The starting design was a helical minibinder of 70 residues, set against a DUF3108 domain-containing protein from a Pseudomonadota bacterium.

Target sequence: MNWLSIALTTSFLLITPVNAATLTAQELPPEFEAVYEVRKGNIAVGEMQLSLKKQDGKLVYESRTYPVGIAAFFLGPQVATYRTVLEKTEDRYQAVEFEYEVQGADKDRNEHYIFDWSNHTALSRYKGKTRTLSITPHTLDRFSVQLMLMRKPDAGTARYACSVVSRGRLKEYVYELEPHQPVETRLGNLSAHKYVREKNDRKGTRYTEWYAESLHYIPVRSDKTRNGKTEISARITEVHWL

Starting binder sequence: MSDEADPRTIIRAIAILAALLPDTDDDDDRDEFRELVRSAKRGNYGGEFAEALRRLLARVYLKEMDDFFD

This is the structural model for those sequences.
Amino acid sequence: MNWLSIALTTSFLLITPVNAATLTAQELPPEFEAVYEVRKGNIAVGEMQLSLKKQDGKLVYESRTYPVGIAAFFLGPQVATYRTVLEKTEDRYQAVEFEYEVQGADKDRNEHYIFDWSNHTALSRYKGKTRTLSITPHTLDRFSVQLMLMRKPDAGTARYACSVVSRGRLKEYVYELEPHQPVETRLGNLSAHKYVREKNDRKGTRYTEWYAESLHYIPVRSDKTRNGKTEISARITEVHWL
Amino acid sequence: MSDEADPRTIIRAIAILAALLPDTDDDDDRDEFRELVRSAKRGNYGGEFAEALRRLLARVYLKEMDDFFD
């Protein structure tokens, strides 16, 4: 008996899947502005404007949504805004500030994070409460986590996980990938990477997001589903490369 | 009750609100919607009804926008 047989046995040792994604700077789409129709069933209820732009050496990811049509008549002028500012550190981007704000309506759900990477914390302000959250090196917020998905998936990967600050707490988001899925859009019939996240709540809430391969993997459709029924959907109508 | 919205507009607003309510987990919002429907069935379409409908629709819509990236 020789020791070479033992060495071959140890070559099995498993490759641990890398589930934590990093915002690699070279994989992000070019700067863009995109417009989405937000609807419930056949009823258009809003328009969302989404952008990714470089500003003063930082990367700014921003969403602005307002009611349209009959909803605008009843709701008046109001704007819900998501904004994450990111900085480049070495070969990746890290979030430095997140804000969810509402203008022209009740502000009780406004939400703000300041990320402090020297101390590995996020200062949270949510529903009038201030908390300090311990974070990991790859932690994102509930909005900028989408940027992790705006890229070509790693070969052989079916699942992505990310630590996320959301609603005053640290959570883990898990996305299941279905590659090369068809999606019909006003920009044409596209091939997309489809990511599904189950919230594991009593209502069976599921978020489904399509990122189009031919559009630098920007999102082209986002659905919120409960009990197998789509409740709200955002669908791309325009894109402008900057 | 002189400043009433067109009945078709009220019906569409109620339909939008009813479509949005399955996404709310707030029992008070559902109870408030049921009371608005009962008030409408009794024929109460005055200015106070329109304002209560607008406030509920605004609150439920904002919860949906807040939940959109959740």
């Amino acid at each position: 008996m020789n020791w070479l047989s033992i060495a071959l046995t140890t070559s099995f040792l498993l490759i641990t899947p890398v589930n934590a994604a990093t915002l690699t700077a070279q994989e992000l789409p070019p700067e863009f502005e995109a417009v989405y129709e937000v609807r419930k069933g056949n009823i258009a209820v809003g328009e969302m404007q989404l952008s990714l732009k470089k500003q003063d050496g930082k990367l700014v990811y921003e969403s602005r949504t307002y009611p349209v049509g009959i909803a605008a008549f009843f709701l008046g002028p109001q704007v819900a805004t998501y904004r994450t500012v990111l900085e480049k550190t070495e070969d990746r981007y890290q979030a430095v500030e997140f804000e969810y704000e509402v203008q022209g309506a009740d502000k009780d759900r406004n939400e703000h994070y300041i990320f402090d990477w020297s101390n590995h914390t996020a200062l949270s302000r949510y529903k009038g409460k201030t908390r300090t959250l311990s974070i990991t090196p790859h932690t994102l917020d509930r909005f900028s986590v989408q940027l992790m998905l705006m890229r070509k998936p790693d070969a052989g990967t079916a699942r992505y996980a990310c630590s996320v600050v959301s609603r005053g707490r640290l959570k883990e988001y898990v996305y299941e990938l279905e590659p090369h899925q068809p999606v019909e859009t006003r920009l044409g019939n596209l091939s997309a990477h489809k990511y599904v996240r189950e919230k594991n709540d009593r209502k069976g809430t599921r978020y489904t997001e399509w990122y189009a391969e031919s559009l630098h993997y920007i999102p082209v459709r986002s659905d919120k589903t409960r009990n197998g029924k789509t409740e709200i959907s955002a669908r791309i109508t325009e894109v402008h490369w900057l | 009750m002189s400043d009433e919205a067109d009945p078709r507009t009220i019906i569409r607003a109620i339909a939008i609100l009813a479509a949005l309510l399955p996404d709310t987990d707030d029992d008070d919002d559902r109870d408030e919607f049921r009371e608005l429907v009962r008030s409408a069935k009794r024929g109460n379409y005055g200015g106070e009804f329109a304002e209560a409908l607008r406030r509920l629709l605004a609150r439920v819509y904002l919860k949906e926008m807040d939940d959109f990236f959740d």

Every structure and binding change described here came from computational modelling of the interface, and none was measured.

The binder sat on the target by its first and third helices. Its Thr9, Arg12, Ala13, Ile16 and Leu57 gathered around a hydrophobic helical patch formed by the target's Ile70, Phe73, Phe74 and Leu75. The end of the third helix lay across the target's strands, where the binder's Asp66, Asp67 and Asp70 met arginines and lysines.

The first mutant, A19L+L62F+F69L, was predicted to bind the target better than the starting design. The binder's Leu19 kept the old alanine's contact with the target's Lys40 and also reached Ile43. Phe62 traded the target's Ala105 for Pro67, Gln78 and Ala80 while staying on Val102. Leu69 gave up much of the old phenylalanine's packing, including the target's Phe143 and Gln146, but still touched Tyr82. Broader packing at binder positions 19 and 62 may have outweighed that loss, though no swap was isolated. All three were carried forward in what became the current lead.

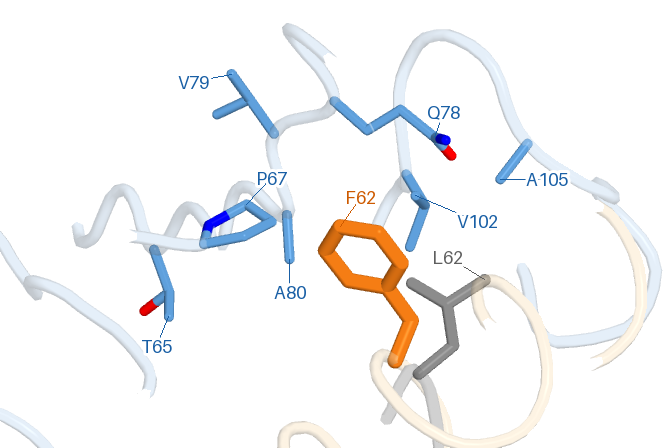
The L62F swap near the target's Pro67, Gln78, Ala80 and Val102, with the old side chain gray, the new one orange and target residues blue. The close-ups each come from a single predicted structure, whose polar contacts are dashed; the description keeps to bonds found in a majority of the models.

For D66E, predicted affinity fell, and the swap was dropped. The binder's Asp66 had formed salt bridges with the target's Arg109, Arg142 and Arg167 and a hydrogen bond with Tyr82. Glutamate kept the salt bridges, but its extra methylene brought the negative charge near the target's Glu111, and the neighboring binder Asp67 lost its bridge to Arg109. This site appeared to select for side-chain length as well as charge.

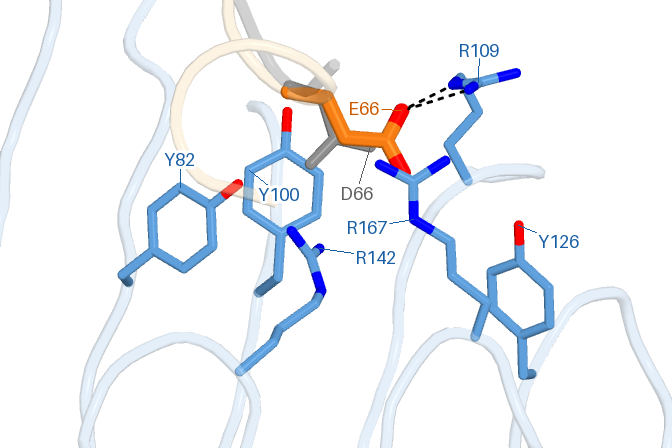
The D66E swap among the target's Tyr82, Tyr100, Arg109, Arg142 and Arg167.

With Y61F+K63N+D67W present, the binder's modelled hold on the target loosened. Phe61 stayed against the target's Val45, Pro67 and Leu75, without the hydroxyl that had bonded to the backbone of Val45 and Tyr66. Asn63 touched the target's Arg109, as the lysine had. The largest change was at binder position 67, where tryptophan left the target's Arg109 and Arg167 for Met48, Ser222 and Ala234. The bulky ring may have disturbed the end of the helix, but the blame could not be assigned, and the current lead stood.

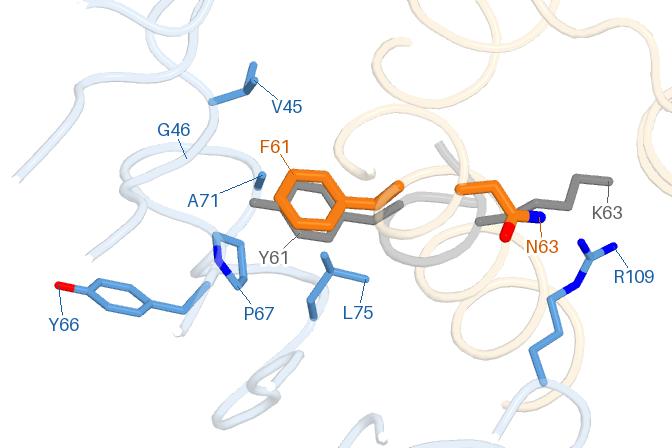
The Y61F and K63N swaps, with the target's Val45, Pro67, Leu75 and Arg109.

Against the target, L20E+D66N+D67S was predicted to perform worse than the current lead. The binder's Glu20 gained a salt bridge with the target's Lys40 at the cost of packing on Val45. Asn66 and Ser67 lost the aspartates' salt bridges to the target's arginines, instead forming hydrogen bonds with Thr65 and Lys224, respectively. Removing both charges beside such a basic cluster was a plausible cause, although their separate costs were unclear. None of the swaps was kept.

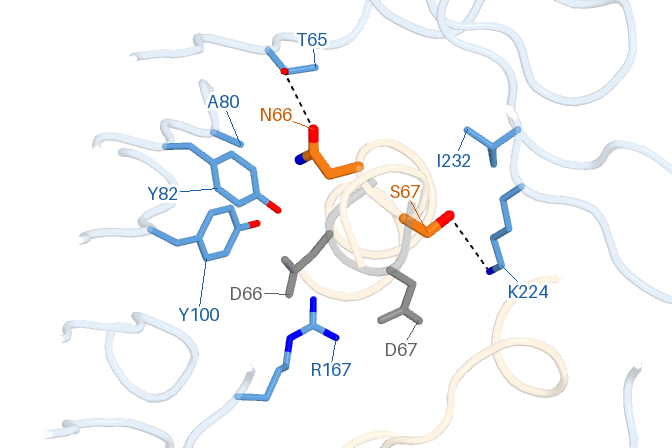
The D66N and D67S swaps near the target's Thr65, Tyr82, Arg167 and Lys224.

Swapping in I16L left the binder with stronger predicted binding. On the binder's first helix, isoleucine had rested against the target's Ile70 and Phe74, whereas leucine met Ile70 and Ala71. Leucine branches farther from the backbone and generally suits helices better, so shape or helix stability may have helped; the contacts alone did not show why. This mutant became the current lead.

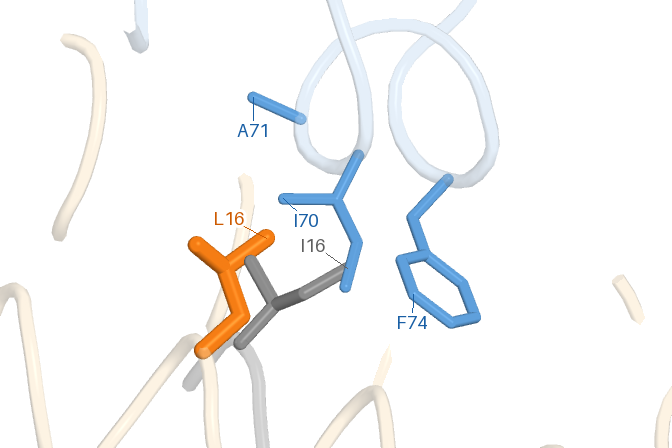
The I16L swap beside the target's Ile70, Ala71 and Phe74.

The D23F mutant was computed to bind less strongly than the current lead. In that design, Asp23 sat in a binder loop with no consistent target contact. Phenylalanine lay against the target's Lys40, Arg226 and Glu231, while the binder's Leu19 lost touch with Ile43. An aromatic ring among charged side chains was probably poor compensation for disturbing the first helix's packing. The aspartate stayed.

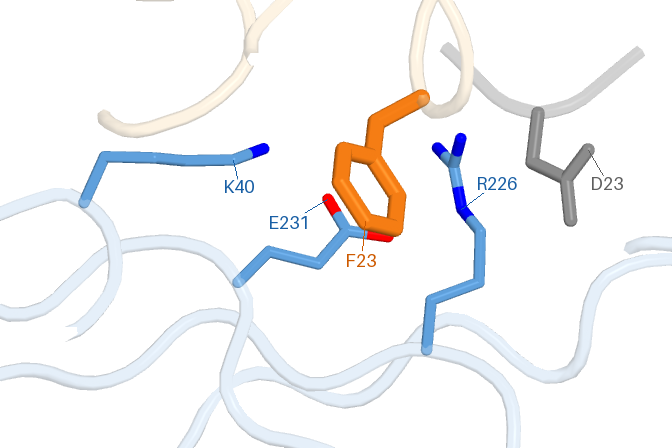
The D23F swap near the target's Lys40, Arg226 and Glu231, with the old binder laid onto the new pose.

The T24D+F62M+E64W mutant was predicted to bind the target worse. Binder position 24 only grazed the target's Lys203 with either side chain. Met62 lost the ring's contacts with the target's Pro67 and Ala80, and Trp64 spread across the target's Val38, Lys40, Val45 and Ile232. Meanwhile, the binder's Asp66 lost its bonds to the target's Tyr82 and Arg142. The tryptophan's new packing may have come at the expense of that polar network, or the loss of Phe62 may have mattered more. The mutant was set aside.

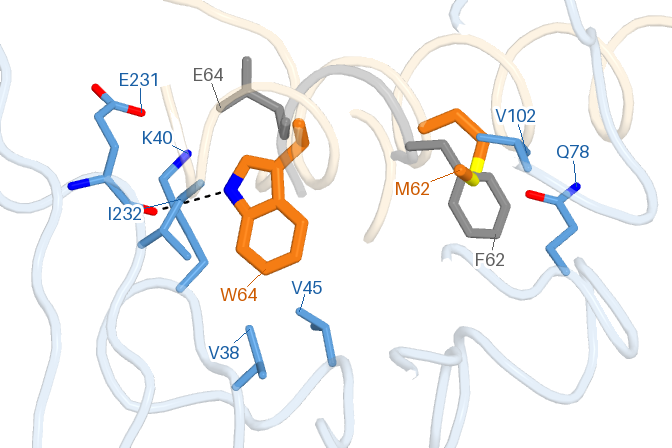
The F62M and E64W swaps, with the target's Val38, Lys40, Val45, Gln78, Val102 and Ile232.

For L57I+A58S+F68M, predicted affinity improved. The binder's Ile57 covered the target's Phe74 and Leu75 just as leucine had. Ser58 added a hydrogen bond to the target's Gln78, which alanine had only brushed. Met68 covered less of the target's strands than phenylalanine, keeping Ser222, Ile232 and Ser233. The new bond or the more flexible methionine could have helped, but their contributions could not be separated. All three swaps passed into the current lead.

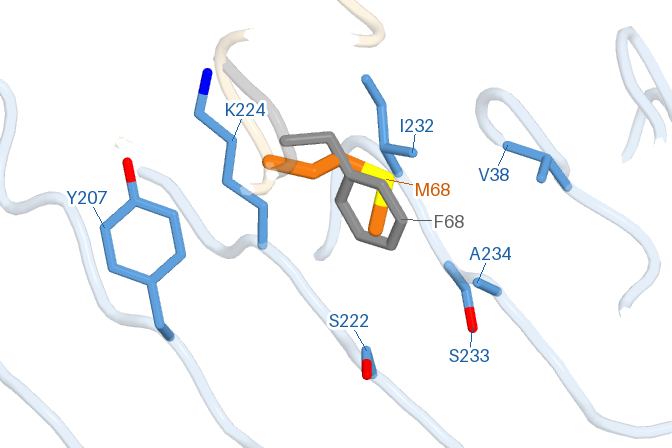
The F68M swap against the target's Ser222, Lys224, Ile232, Ser233 and Ala234.

With T9I+R12N+A13S in place, the binder's hold was expected to loosen. Ile9 added the target's Phe73 to its contact with Phe74, and Ser13 stayed on Phe74. The shorter Asn12, however, no longer reached the target's Ile70. The binder's Leu16 also lost that contact, and its Leu19 and Leu20 lost their backbone hydrogen bonds to the target's Lys40. Small polar groups facing a hydrophobic patch may have unseated the first helix. The current lead was unchanged.

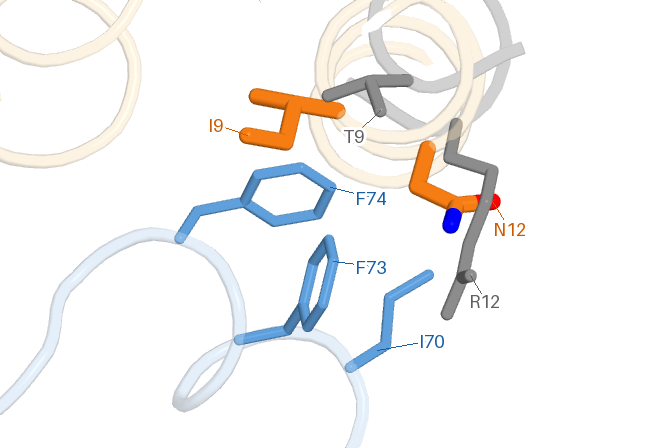
The R12N and T9I swaps beside the target's Ile70, Phe73 and Phe74.

Against the target, L16R+I57P+E64R performed far worse than the current lead in the predictions. The model could not place this mutant reliably, so there were no new contacts to read. Binder positions 16 and 57 had both supplied hydrophobic packing against the target's Phe74, and Glu64 had paired with the target's Lys40. A charge in that packing, a proline within the third helix and a charge reversal beside lysine were each plausible liabilities. All were discarded.

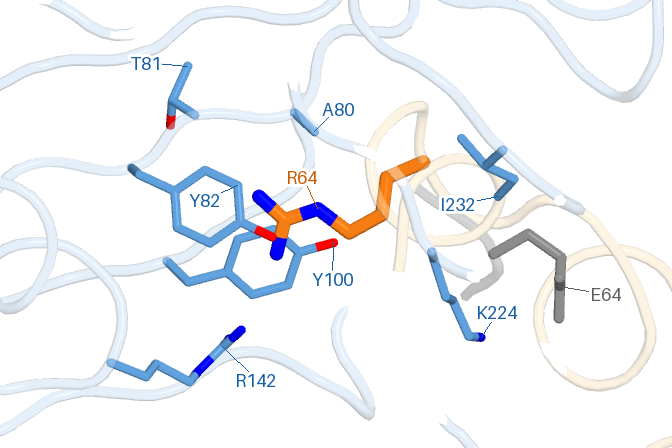
The E64R swap, with the mutant laid onto the earlier design's pose and the target's Tyr82, Tyr100, Arg142, Lys224 and Ile232 drawn.

Swapping in Y61F alone left predicted binding about as good as before. The binder's Phe61 lost the hydrogen bond to the backbone of the target's Val45, but kept its packing on Val45, Pro67, Ala71 and Leu75 and added Gly46 and Tyr66. The ring therefore seemed to matter more than the hydroxyl, which also pointed to K63N or D67W as the trouble in the earlier combination. Tyr61 was retained.

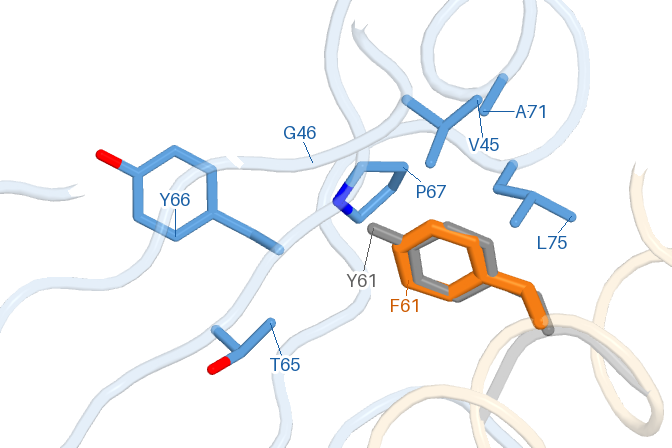
The Y61F swap among the target's Val45, Gly46, Tyr66, Pro67, Ala71 and Leu75.

The R12M+K63L+M65A mutant was computed to bind far less strongly than the current lead. The binder's Met12 preserved contact with the target's Ile70 and Phe74, and Leu63 still touched the target's Arg109. Ala65, though, lost methionine's packing on the target's Val38 and Thr65 and only skimmed Tyr82 and Tyr100. A gap beneath the third helix was the likeliest explanation, although M65A was not isolated. None of these swaps went forward.

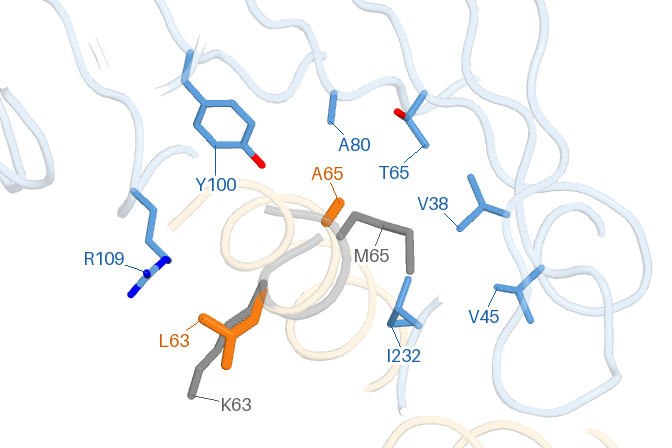
The M65A and K63L swaps, with the target's Val38, Thr65, Tyr100 and Arg109.

The R12G+I57L+D66Y mutant was predicted to bind the target worse. The binder's Gly12 lost the target's Ile70 and hardly reached Phe74, while restoring Leu57 left that position's contacts intact. Tyr66 lay against the target's Arg109, Arg142 and Arg167 and formed a hydrogen bond with Glu111, but could make no salt bridges. Both the lost charge and a helix-weakening glycine could have contributed, and the current lead remained.

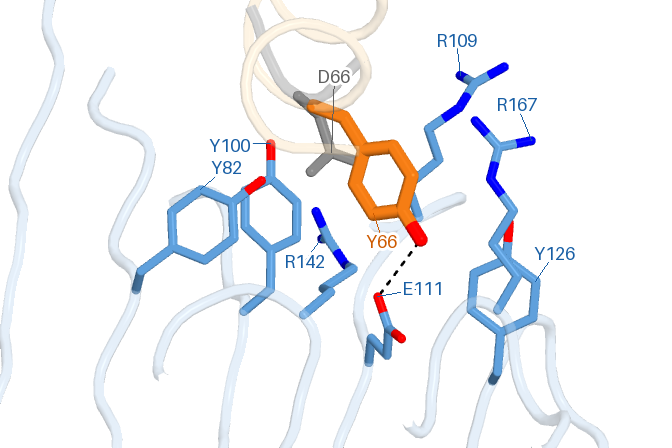
The D66Y swap among the target's Tyr82, Tyr100, Arg109, Glu111, Arg142 and Arg167.

For D67S, predicted affinity was essentially unaltered. The binder's Ser67 gave up salt bridges with the target's Arg109 and Arg167, kept a backbone hydrogen bond to Tyr207 and gained a hydrogen bond to Lys224. A small polar residue apparently sufficed here, suggesting that L20E+D66N+D67S had suffered mainly from its other swaps. With no gain, Asp67 stayed.

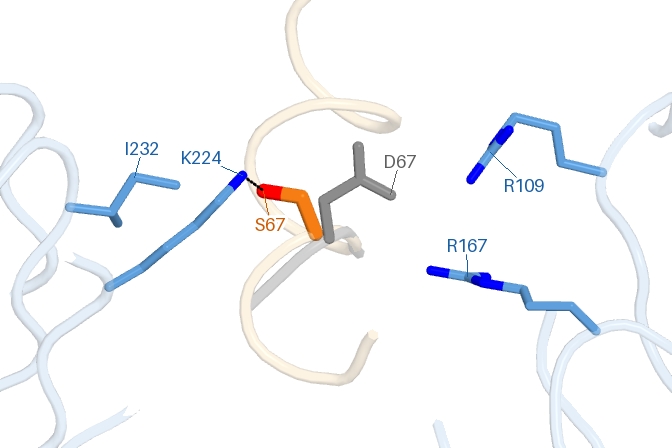
The D67S swap near the target's Arg109, Arg167 and Lys224.

With R12M+S58G+Y61F present, the binder's modelled grip held about steady. Met12 still covered the target's Ile70 and Phe74, and Phe61 still packed against the target's Val45, Pro67 and Leu75. Gly58 lost the hydrogen bond to the target's Gln78 with no evident penalty, which cast doubt on that bond as the source of the gain from L57I+A58S+F68M. The current lead was kept.

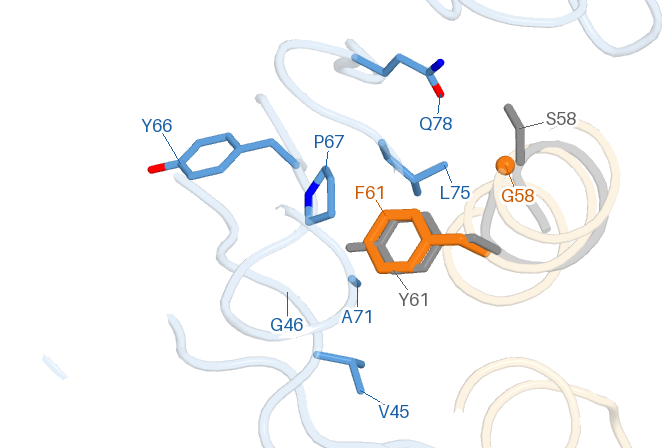
The Y61F and S58G swaps, with the target's Val45, Pro67, Leu75 and Gln78.

Against the target, A13E+L16A+I57A was predicted to perform far worse than the current lead. The binder's Ala16 lost the target's Ala71, Ala57 lost the target's Leu75, and Glu13 placed a charge against the target's Phe74. The binder's Thr9 and Arg12 also came away from the patch. Shrinking the hydrophobic side chains while adding a carboxylate probably undermined the whole cluster, and the mutant was dropped.

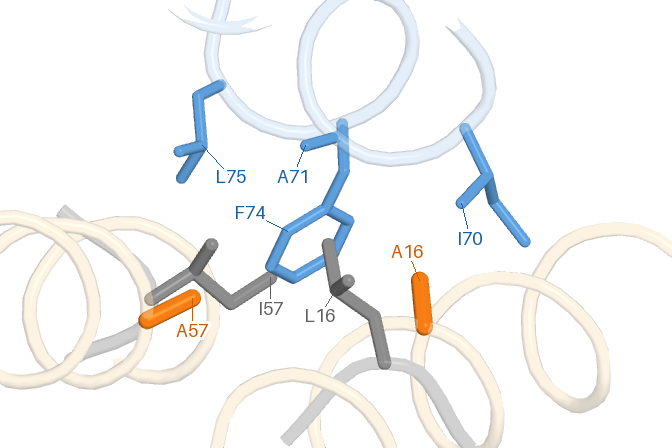
The L16A and I57A swaps facing the target's Ile70, Ala71, Phe74 and Leu75.

Swapping in R12M alone left predicted binding about level with the current lead. The binder's Met12 kept arginine's contacts with the target's Ile70 and Phe74 and added Phe73. This position seemed to need a long side chain rather than a positive charge, which also implicated the other swaps in the large drop with R12M+K63L+M65A. Arg12 was retained.

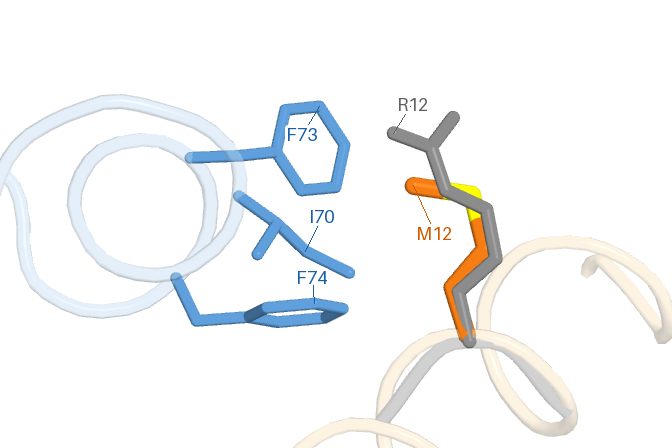
The R12M swap beside the target's Ile70, Phe73 and Phe74.

The best design overall was the one reached with L57I+A58S+F68M, which also carried A19L+L62F+F69L and I16L. It was predicted to bind far better than the start, with a confidently modelled interface.

Final binder sequence: MSDEADPRTIIRAIALLALLLPDTDDDDDRDEFRELVRSAKRGNYGGEFAEALRRLISRVYFKEMDDMLD

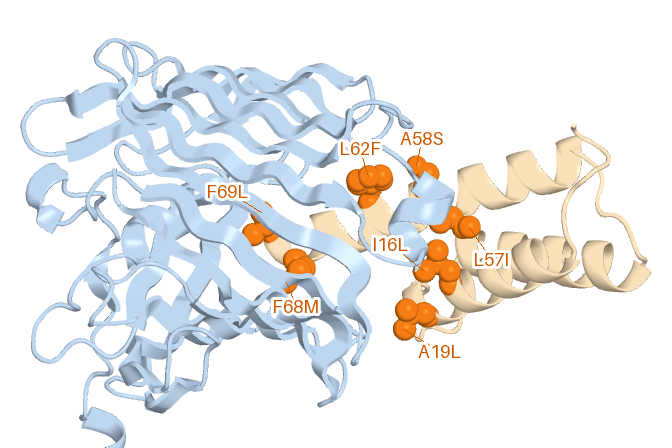
The whole final complex, with the target pale blue, the binder pale orange and side chains that differ from the start as orange spheres.

The predictions favored a binder that covered the target's hydrophobic patch at Ile70, Ala71, Phe74 and Leu75. That meant leucine at binder position 16, a branched hydrophobic residue at 57 and a long side chain, arginine or methionine, at 12. An aromatic ring at binder position 61 served against the target's Val45 and Pro67, with or without a hydroxyl. The binder's Leu19, Phe62, Met65 and Met68 extended the packing across the target's strands, though the evidence for each came only from combined swaps.

At the target's basic cluster of Arg109, Arg142 and Arg167, the predictions favored aspartate at binder position 66, where even glutamate fell short. Position 67 accepted aspartate or serine, and Asp70 supplied further salt bridges but was never varied. Phenylalanine at loop position 23 was disfavored. The combined mutants also argued against charges or undersized side chains facing the hydrophobic patch, proline in the third helix, alanine at 65 and tryptophan at 64 or 67.